# Substitutions in a nanobody against a DUF1376 protein

The target was the DUF1376 domain-containing protein from *Hymenobacter elongatus*.

Target sequence: MHRLPPARPVRAHGCRSLHPHSLLGMKASVFLFHTGDFLSSPDVQPMEAHEVGAYCLLLFNSWQSDRPGYLTADANRLRRTARLSADQWADSRELLLGKFPLAAEEPSLRCSPRLVQEVK

Starting nanobody, numbered sequentially rather than by an antibody scheme: QVQLVESGGGLVQPGGSLRLSCAASGSISSLALVGWYRQAPGEQRESVASMSSSGRTHYADSVKGRFTISRDNAKNTVALQMNSLKPEDTAVYYCHALETVNREFAEYWGQGTQVTVSS

Here is the predicted structure of the unmutated complex.
């Protein structure tokens, strides 16, 4: 069992840019989905079923992208990827996008910090 | 086209309170989403608080329990009550709105109001 380094503050910030070495045939069709972490997440627990579906679609599409874990920051493309109507998007976007902060030094991208770690 | 104008920013001591207000040129009740973002120097703009037309709210983890968003239909404004302010809340605060038209949406931003939390 290993512990996190002590005394480092955890920030909910944009993901660090990773070098795209994962493009060399490491783009796997799967990743480990930690069901317990998902179900217990305070961000996920208030989601309605269509929001859980939208969140999963964003996760899966980010994993399948050329940079696993990354998505465009373009709001209309994100809405379409999540399969939400404009009104559903207005109702749900802040909850959903809280899981996909803007990428550090690349504000045209968003990413899942959790999935970016899984690439390693 | 919707114009948004923020007010209520300023200098406050840690532990203090401020109330931000955002006036809209059109009816606030017709906007599908209203909210507040903030940006500190050298950081990216981040969502702080939002309220959809259905009344659903969302808050950043760093402000939950301290900040409250509300709509004031009589004044046609969106407000952000900020309590227990901390130095890390120092930022420019921007009013944000989203209007849905047919199958698309448009976003609108105010010019921002400075909030400084310092002794």

Every structure and binding effect described here was computed, not measured.

## CDR2 and the target's acidic residues

Step 1, p.Arg56Pro/p.Phe105Lys/p.Glu107Pro, was predicted to bind far worse than the starting design, which remained the baseline. In CDR2, Arg56 had formed salt bridges with target Glu51 and Asp91. In CDR3, Phe105 had rested against target Ala75, Asn76, Arg79 and Trp89, and Glu107 had paired with target Arg93. The variant could not be placed reliably, perhaps because the prolines both removed charges and constrained the loops.

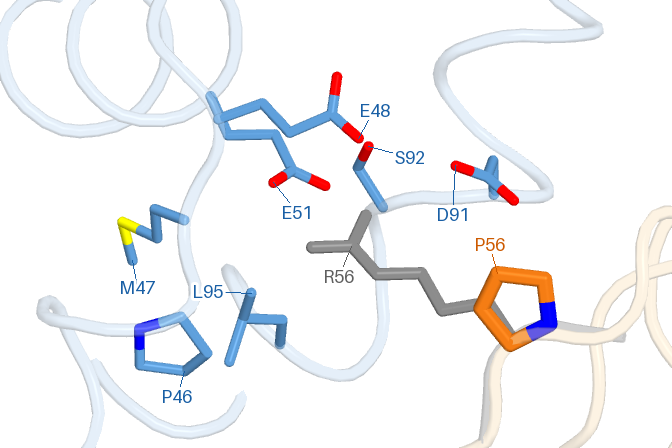
The site of p.Arg56Pro, with the old side chain gray, the new one orange, and target residues including Glu51 and Asp91 blue. The close-ups each come from a single predicted structure, whose polar contacts are dashed; only those that persist from model to model count as bonds in the text.

In step 2, p.Ser54Asn/p.Arg56Leu, predicted affinity fell steeply. Both original CDR2 residues had engaged target Asp91, the serine through a hydrogen bond. No dependable complex emerged, but leucine cannot offer the positive charge that suits this acidic patch.

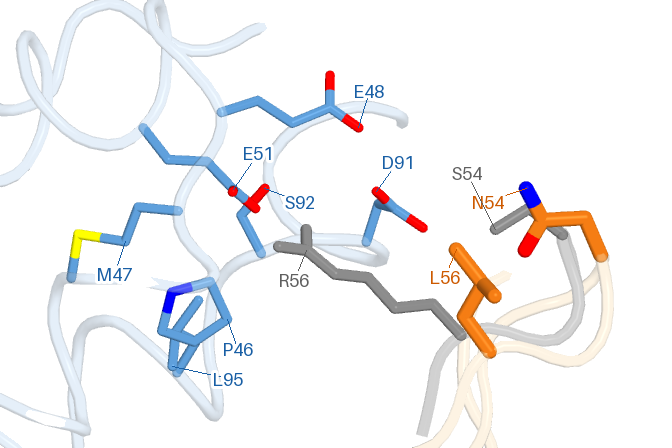
Substitutions p.Ser54Asn/p.Arg56Leu near target Glu48, Glu51 and Asp91.

## The helix around target Arg93 and its flanks

Step 3, p.Leu33Met/p.Ser52Asn, was predicted to diminish binding greatly. Leu33 in CDR1 had lain against target Arg93, while Ser52 in CDR2 had hydrogen-bonded to target Asp91. The new arrangement was uncertain; longer side chains may have fitted poorly so close to the helix.

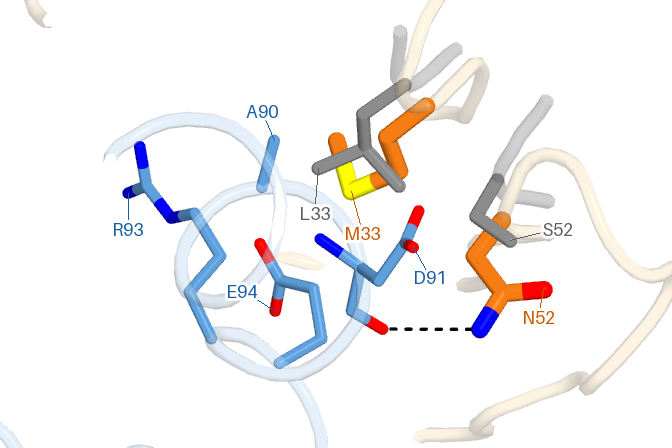
Substitutions p.Leu33Met/p.Ser52Asn beside target Asp91 and Arg93.

With p.Leu33Val/p.Leu98Glu in step 4, the nanobody was predicted to bind much worse. Both leucines had touched target Arg93, and Leu98 in CDR3 also covered target Ala90. Shortening one and charging the other plausibly spoiled this nonpolar packing, although no trustworthy structure showed it.

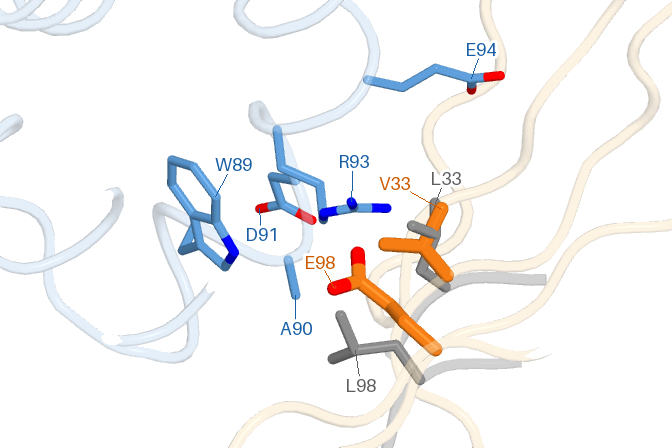
Substitutions p.Leu33Val/p.Leu98Glu with target Ala90 and Arg93.

Step 5 introduced p.Arg56Asn/p.Leu98Tyr/p.Glu104Gln, and predicted affinity dropped sharply. Glu104 in CDR3 had only grazed target Ala86, so losing the binder's Arg56 salt bridges or crowding its position 98 seemed likelier causes. The variant's own contacts were unresolved.

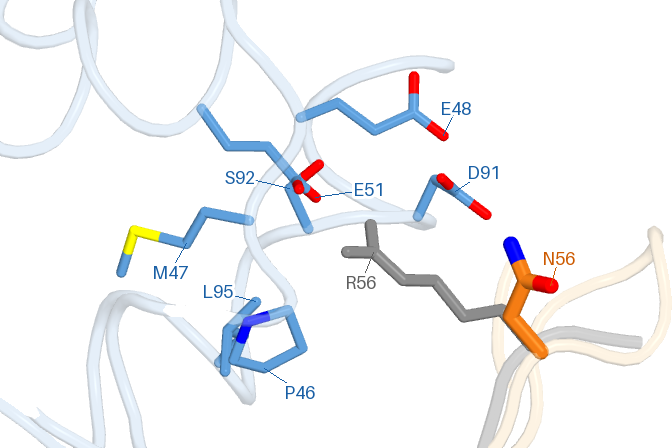
Substitution p.Arg56Asn near target Glu51 and Asp91.

Step 6, p.His58Lys/p.Phe105Tyr, was predicted to bind far worse. His58 in CDR2 had leaned on target Glu94 and Leu95, and binder Phe105 on a patch including target Trp89. No reliable placement was found, so the loss of one ring could not be separated from the addition of a hydroxyl to the other.

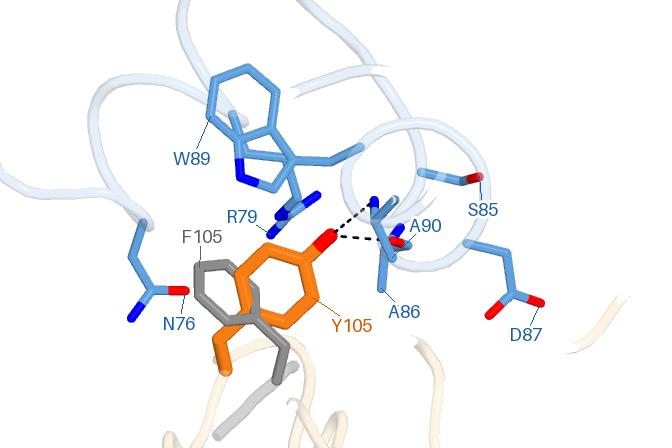
Substitution p.Phe105Tyr among target Asn76, Arg79 and Trp89.

For step 7, p.Leu33Arg/p.Glu104Gly, the prediction was a large fall in affinity. An arginine replacing the leucine beside target Arg93 could have been repelled, and glycine may have loosened CDR3. The modelled complex was too uncertain to confirm either idea.

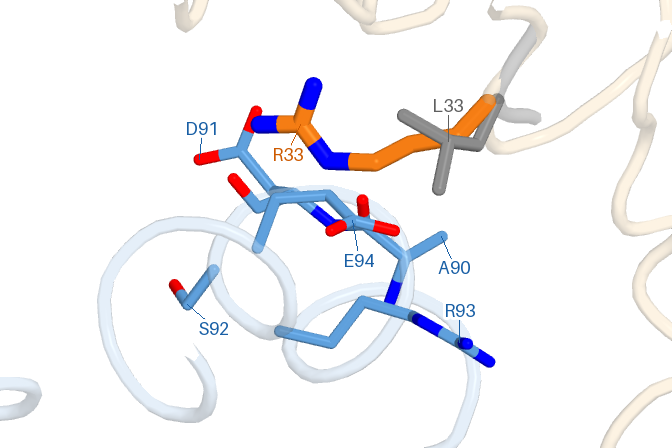
Substitution p.Leu33Arg beside target Arg93 and Glu94.

The pair p.Leu98Ala/p.Glu107Lys in step 8 was predicted to diminish binding severely. Target Arg93 had received packing from the leucine and a salt bridge from the glutamate. Trimming the first and reversing the charge of the second probably undermined both, and the nanobody found no convincing orientation.

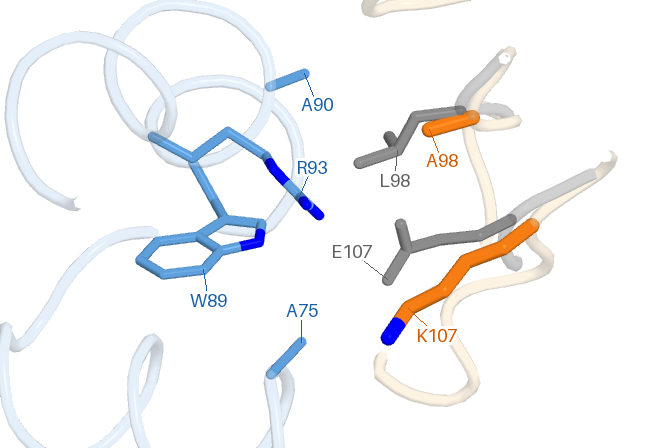
Substitutions p.Leu98Ala/p.Glu107Lys with target Ala90 and Arg93.

Step 9, p.Ser54Thr/p.Leu98Ile/p.Glu107Asp, was predicted to bind worse. Binder Ile98 and Asp107 preserved their predecessors' contacts, but Thr54 merely brushed target Asp91, without serine's hydrogen bond. Binder Leu33 and framework Tyr37 also lost their contacts with target Arg93. Even conservative substitutions could therefore disturb neighbouring residues.

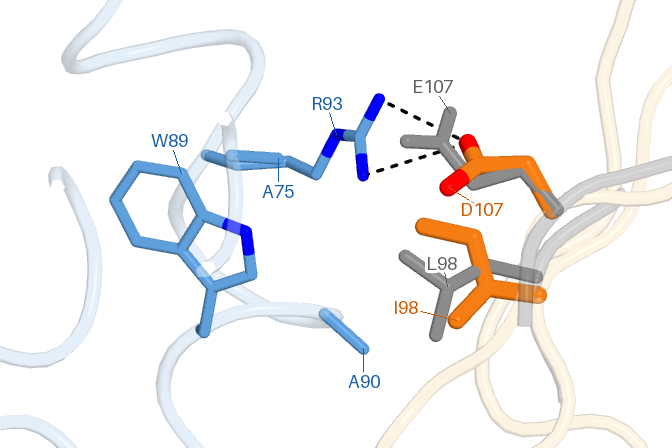
Substitutions p.Leu98Ile/p.Glu107Asp near target Trp89, Ala90 and Arg93.

After p.Leu33Lys/p.His58Lys in step 10, predicted affinity fell far below the baseline. The original residues had packed along target Arg93, Glu94 and Leu95. Flexible, charged lysines may have covered this stretch poorly despite the nearby glutamate, though their positions could not be established.

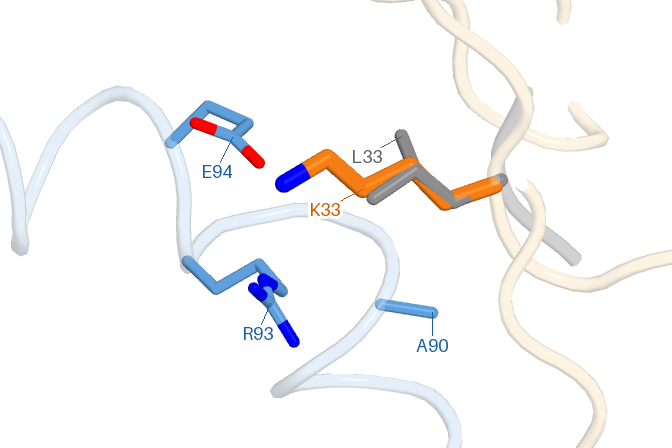
Substitution p.Leu33Lys with target Ala90, Arg93 and Glu94.

Step 11, p.His58Arg/p.Leu98Val/p.Glu107Lys, was predicted to bind much worse. It removed the ring beside target Leu95, shortened a side chain touching target Arg93, and again made that arginine's acidic partner positive. Repulsion was a plausible contributor, but there was no credible complex to inspect.

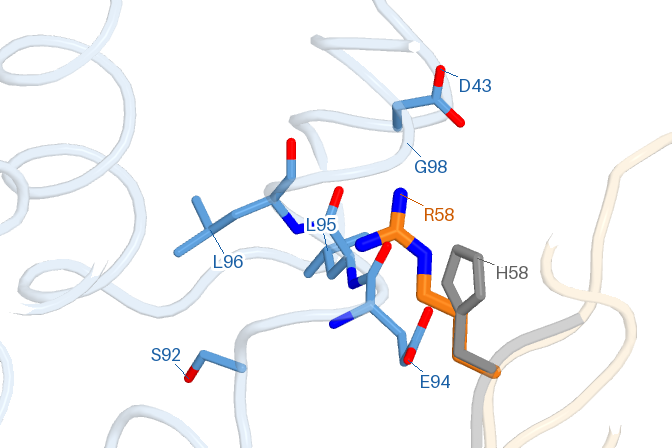
Substitution p.His58Arg near target Glu94 and Leu95.

Step 12 combined p.Arg56Tyr/p.Leu98Pro/p.Thr100Arg and was predicted to diminish binding greatly. Thr100 in CDR3 had touched target Ala86 and hydrogen-bonded to target Asp87. With the binder's Arg56 charge and Leu98 side chain also gone, and the geometry unresolved, no single cause stood out.

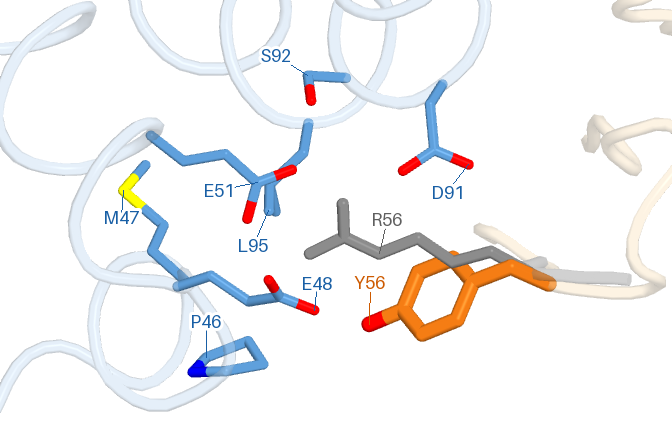
Substitution p.Arg56Tyr near target Glu48, Glu51 and Asp91.

In step 13, p.Ser54Arg/p.Arg56Lys/p.Phe105Glu left predicted affinity about the same, and the baseline was retained. Binder Arg54 replaced serine's hydrogen bond to target Asp91 with a salt bridge and reached the backbone of target Asp87. Binder Lys56 paired with target Glu48 and Glu51. Binder Glu105 gave up much of the ring's packing but hydrogen-bonded to target Asn76 and Trp89 and paired with target Arg93. Complementary charges apparently made up for what was lost.

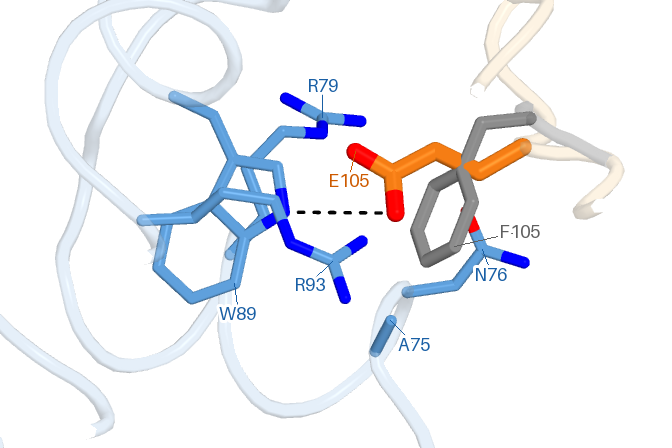
Substitution p.Phe105Glu among target Asn76, Trp89 and Arg93.

Step 14, p.Ser52Asn/p.Leu98Tyr/p.Thr100Phe, was predicted to bind far worse. All three side chains grew where the originals had already met target Ala86, Asp87, Ala90, Asp91 and Arg93. Crowding along the helix might explain why no well-defined complex resulted.

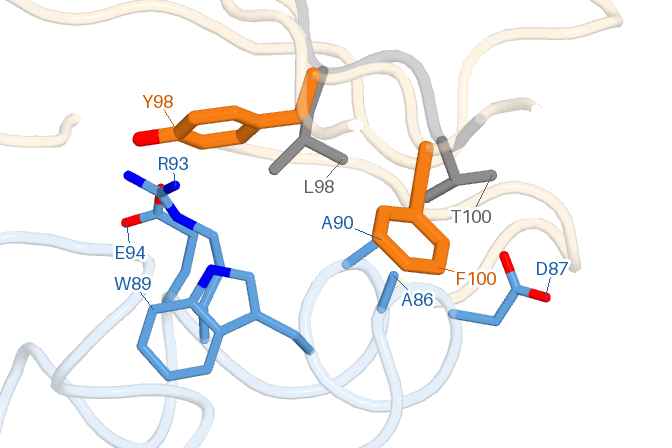
Substitutions p.Leu98Tyr/p.Thr100Phe along target Ala86, Asp87, Ala90 and Arg93.

With p.Leu33Arg/p.Ser52Thr in step 15, predicted affinity fell heavily. A positive charge again replaced the leucine next to target Arg93, while threonine added a methyl group where serine had fitted against target Asp91. Either could have interfered, and the new contacts remained unknown.

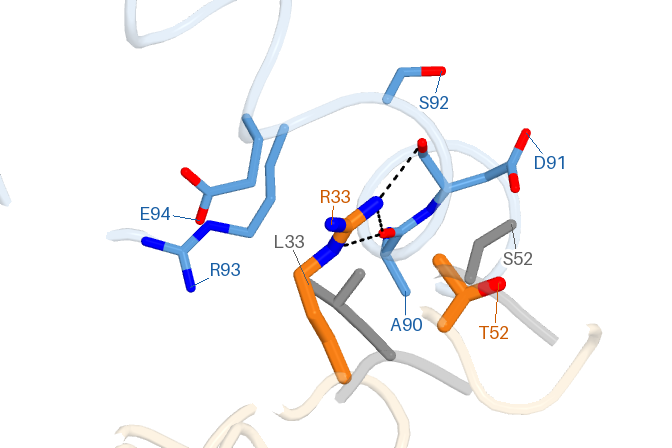
Substitutions p.Leu33Arg/p.Ser52Thr beside target Asp91 and Arg93.

## CDR3 and binder position 58

Step 16, p.Leu98Ile/p.Glu104Asp, was predicted to boost binding and replaced the starting design as the baseline. Binder Ile98 kept the contact with target Arg93 but lost that with Ala90. Binder Asp104 lightly touched target Asn76 as well as Ala86. These small differences did not explain the gain.

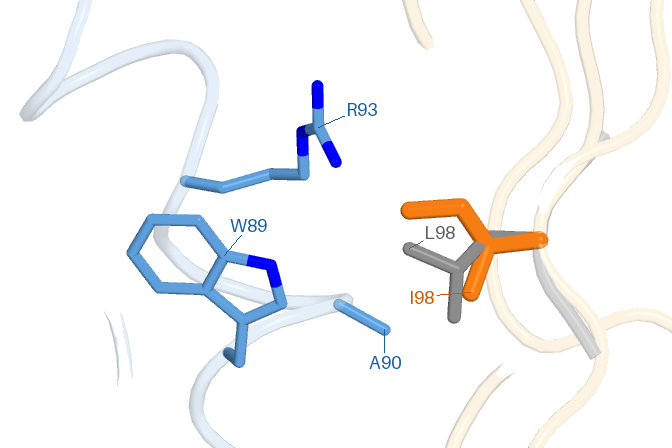
Substitution p.Leu98Ile with target Trp89, Ala90 and Arg93.

In step 17, p.His58Tyr/p.Ile98Leu/p.Thr100Glu, predicted affinity rose greatly. This became the baseline, retaining binder Asp104 and restoring Leu98, which still met target Arg93. Binder Tyr58 lay against target Glu94 and Leu95 as histidine had, perhaps covering them better with its larger ring. Binder Glu100 kept the contact with target Ala86 but traded a hydrogen bond to target Asp87 for a potentially repulsive approach.

The nanobody also shifted. Its Leu33 reached target Glu94, its Ser52 reached target Ala90, and its framework Gln44 moved a hydrogen bond from the backbone of target Ala103 to that of Leu102. Meanwhile, binder Arg56 lost its salt bridge to target Asp91, and binder Phe105 left target Ala75. The gain may have reflected this overall reseating and could not be assigned to one substitution.

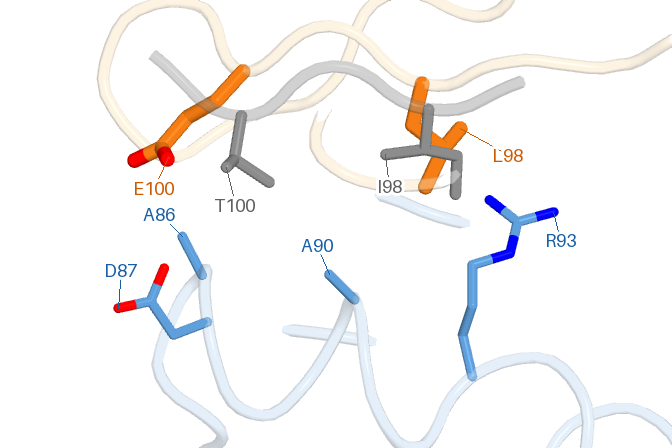
Substitutions p.Ile98Leu/p.Thr100Glu along target Ala86, Asp87 and Arg93.

Step 18, p.Glu107Arg/p.Tyr108Phe, was predicted to bind far worse than the new baseline and was discarded. The nanobody sat differently, with its Arg107 pairing with target Asp43 where the glutamate had paired with target Arg93. Its Phe108 touched target Pro9, whereas the tyrosine had lacked a steady partner. As with the lysine variants, a positive charge at binder position 107 seemed ill suited to the original site.

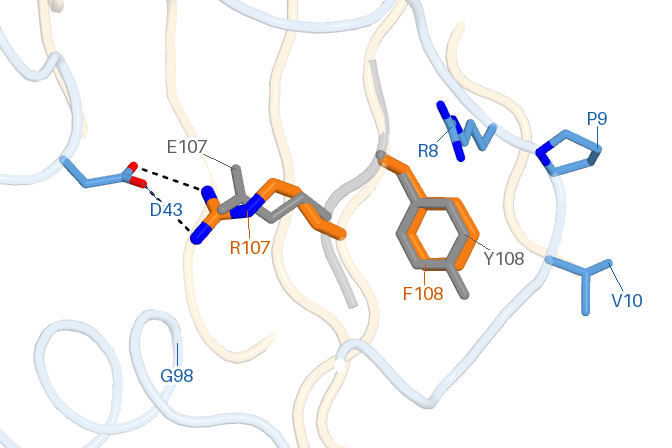
Substitutions p.Glu107Arg/p.Tyr108Phe near target Pro9 and Asp43.

Step 19, p.Glu100Asp/p.Phe105Asn, was predicted to diminish binding sharply and was not kept. Binder Asp100 lost the packing against target Ala86 yet stayed near the negative charge of target Asp87. Binder Asn105 kept a backbone hydrogen bond to target Asn76 but lost the ring's contacts with target Ala86 and Trp89. The contacts that binder Leu33, Gln44 and Ser52 had gained in step 17 also vanished, suggesting that CDR3 packing supported the wider interface.

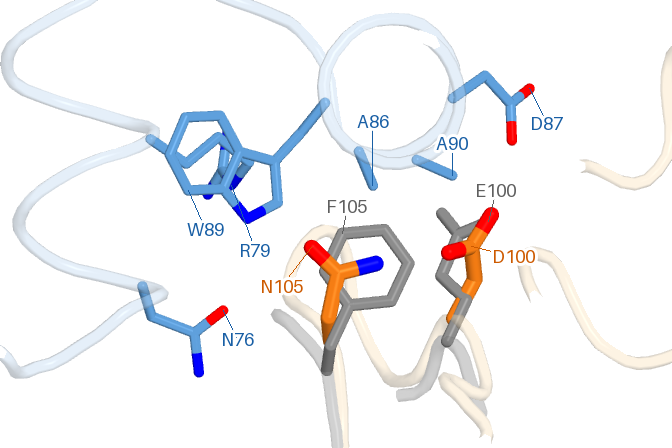
Substitutions p.Glu100Asp/p.Phe105Asn with target Asn76, Ala86, Asp87 and Trp89.

## The whole interface

The best design came from step 17. It carried p.His58Tyr/p.Thr100Glu/p.Glu104Asp relative to the start, had a confidently modelled interface, and was predicted to bind far better.

Final sequence: QVQLVESGGGLVQPGGSLRLSCAASGSISSLALVGWYRQAPGEQRESVASMSSSGRTYYADSVKGRFTISRDNAKNTVALQMNSLKPEDTAVYYCHALEEVNRDFAEYWGQGTQVTVSS

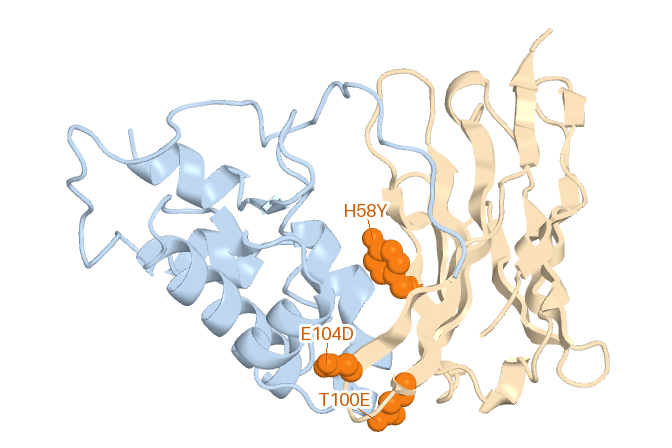
The final complex, with the target pale blue, the binder pale orange, and side chains that differ from the start as orange spheres.

The predictions favored a binder fitted closely to the target's helical stretch from Ala86 to Leu95. Target Arg93 was best served by aliphatic side chains at binder positions 33 and 98 and an acid at 107. Target Asp91 accepted hydrogen bonds from the binder's small Ser52 and Ser54, while a positive residue at binder position 56 paired with target Glu51. Target Glu94 was held by hydrogen bonds from framework Tyr37 and Ser47 and by the ring of binder Tyr58.

In CDR3, the favored combination placed Glu100 against target Ala86 and Phe105 against target Ala86 and Trp89, with binder Asp104 forming salt bridges to target Arg79 and Arg80 in the final model. Glutamate at binder position 105 was tolerated alongside Arg54 and Lys56.

The predictions disfavored binders with a positive charge at 33, 58 or 107, a neutral residue at 56, a larger residue at 52, or any tested residue other than leucine or isoleucine at 98. Because every step changed several residues, these preferences were inferred from combinations.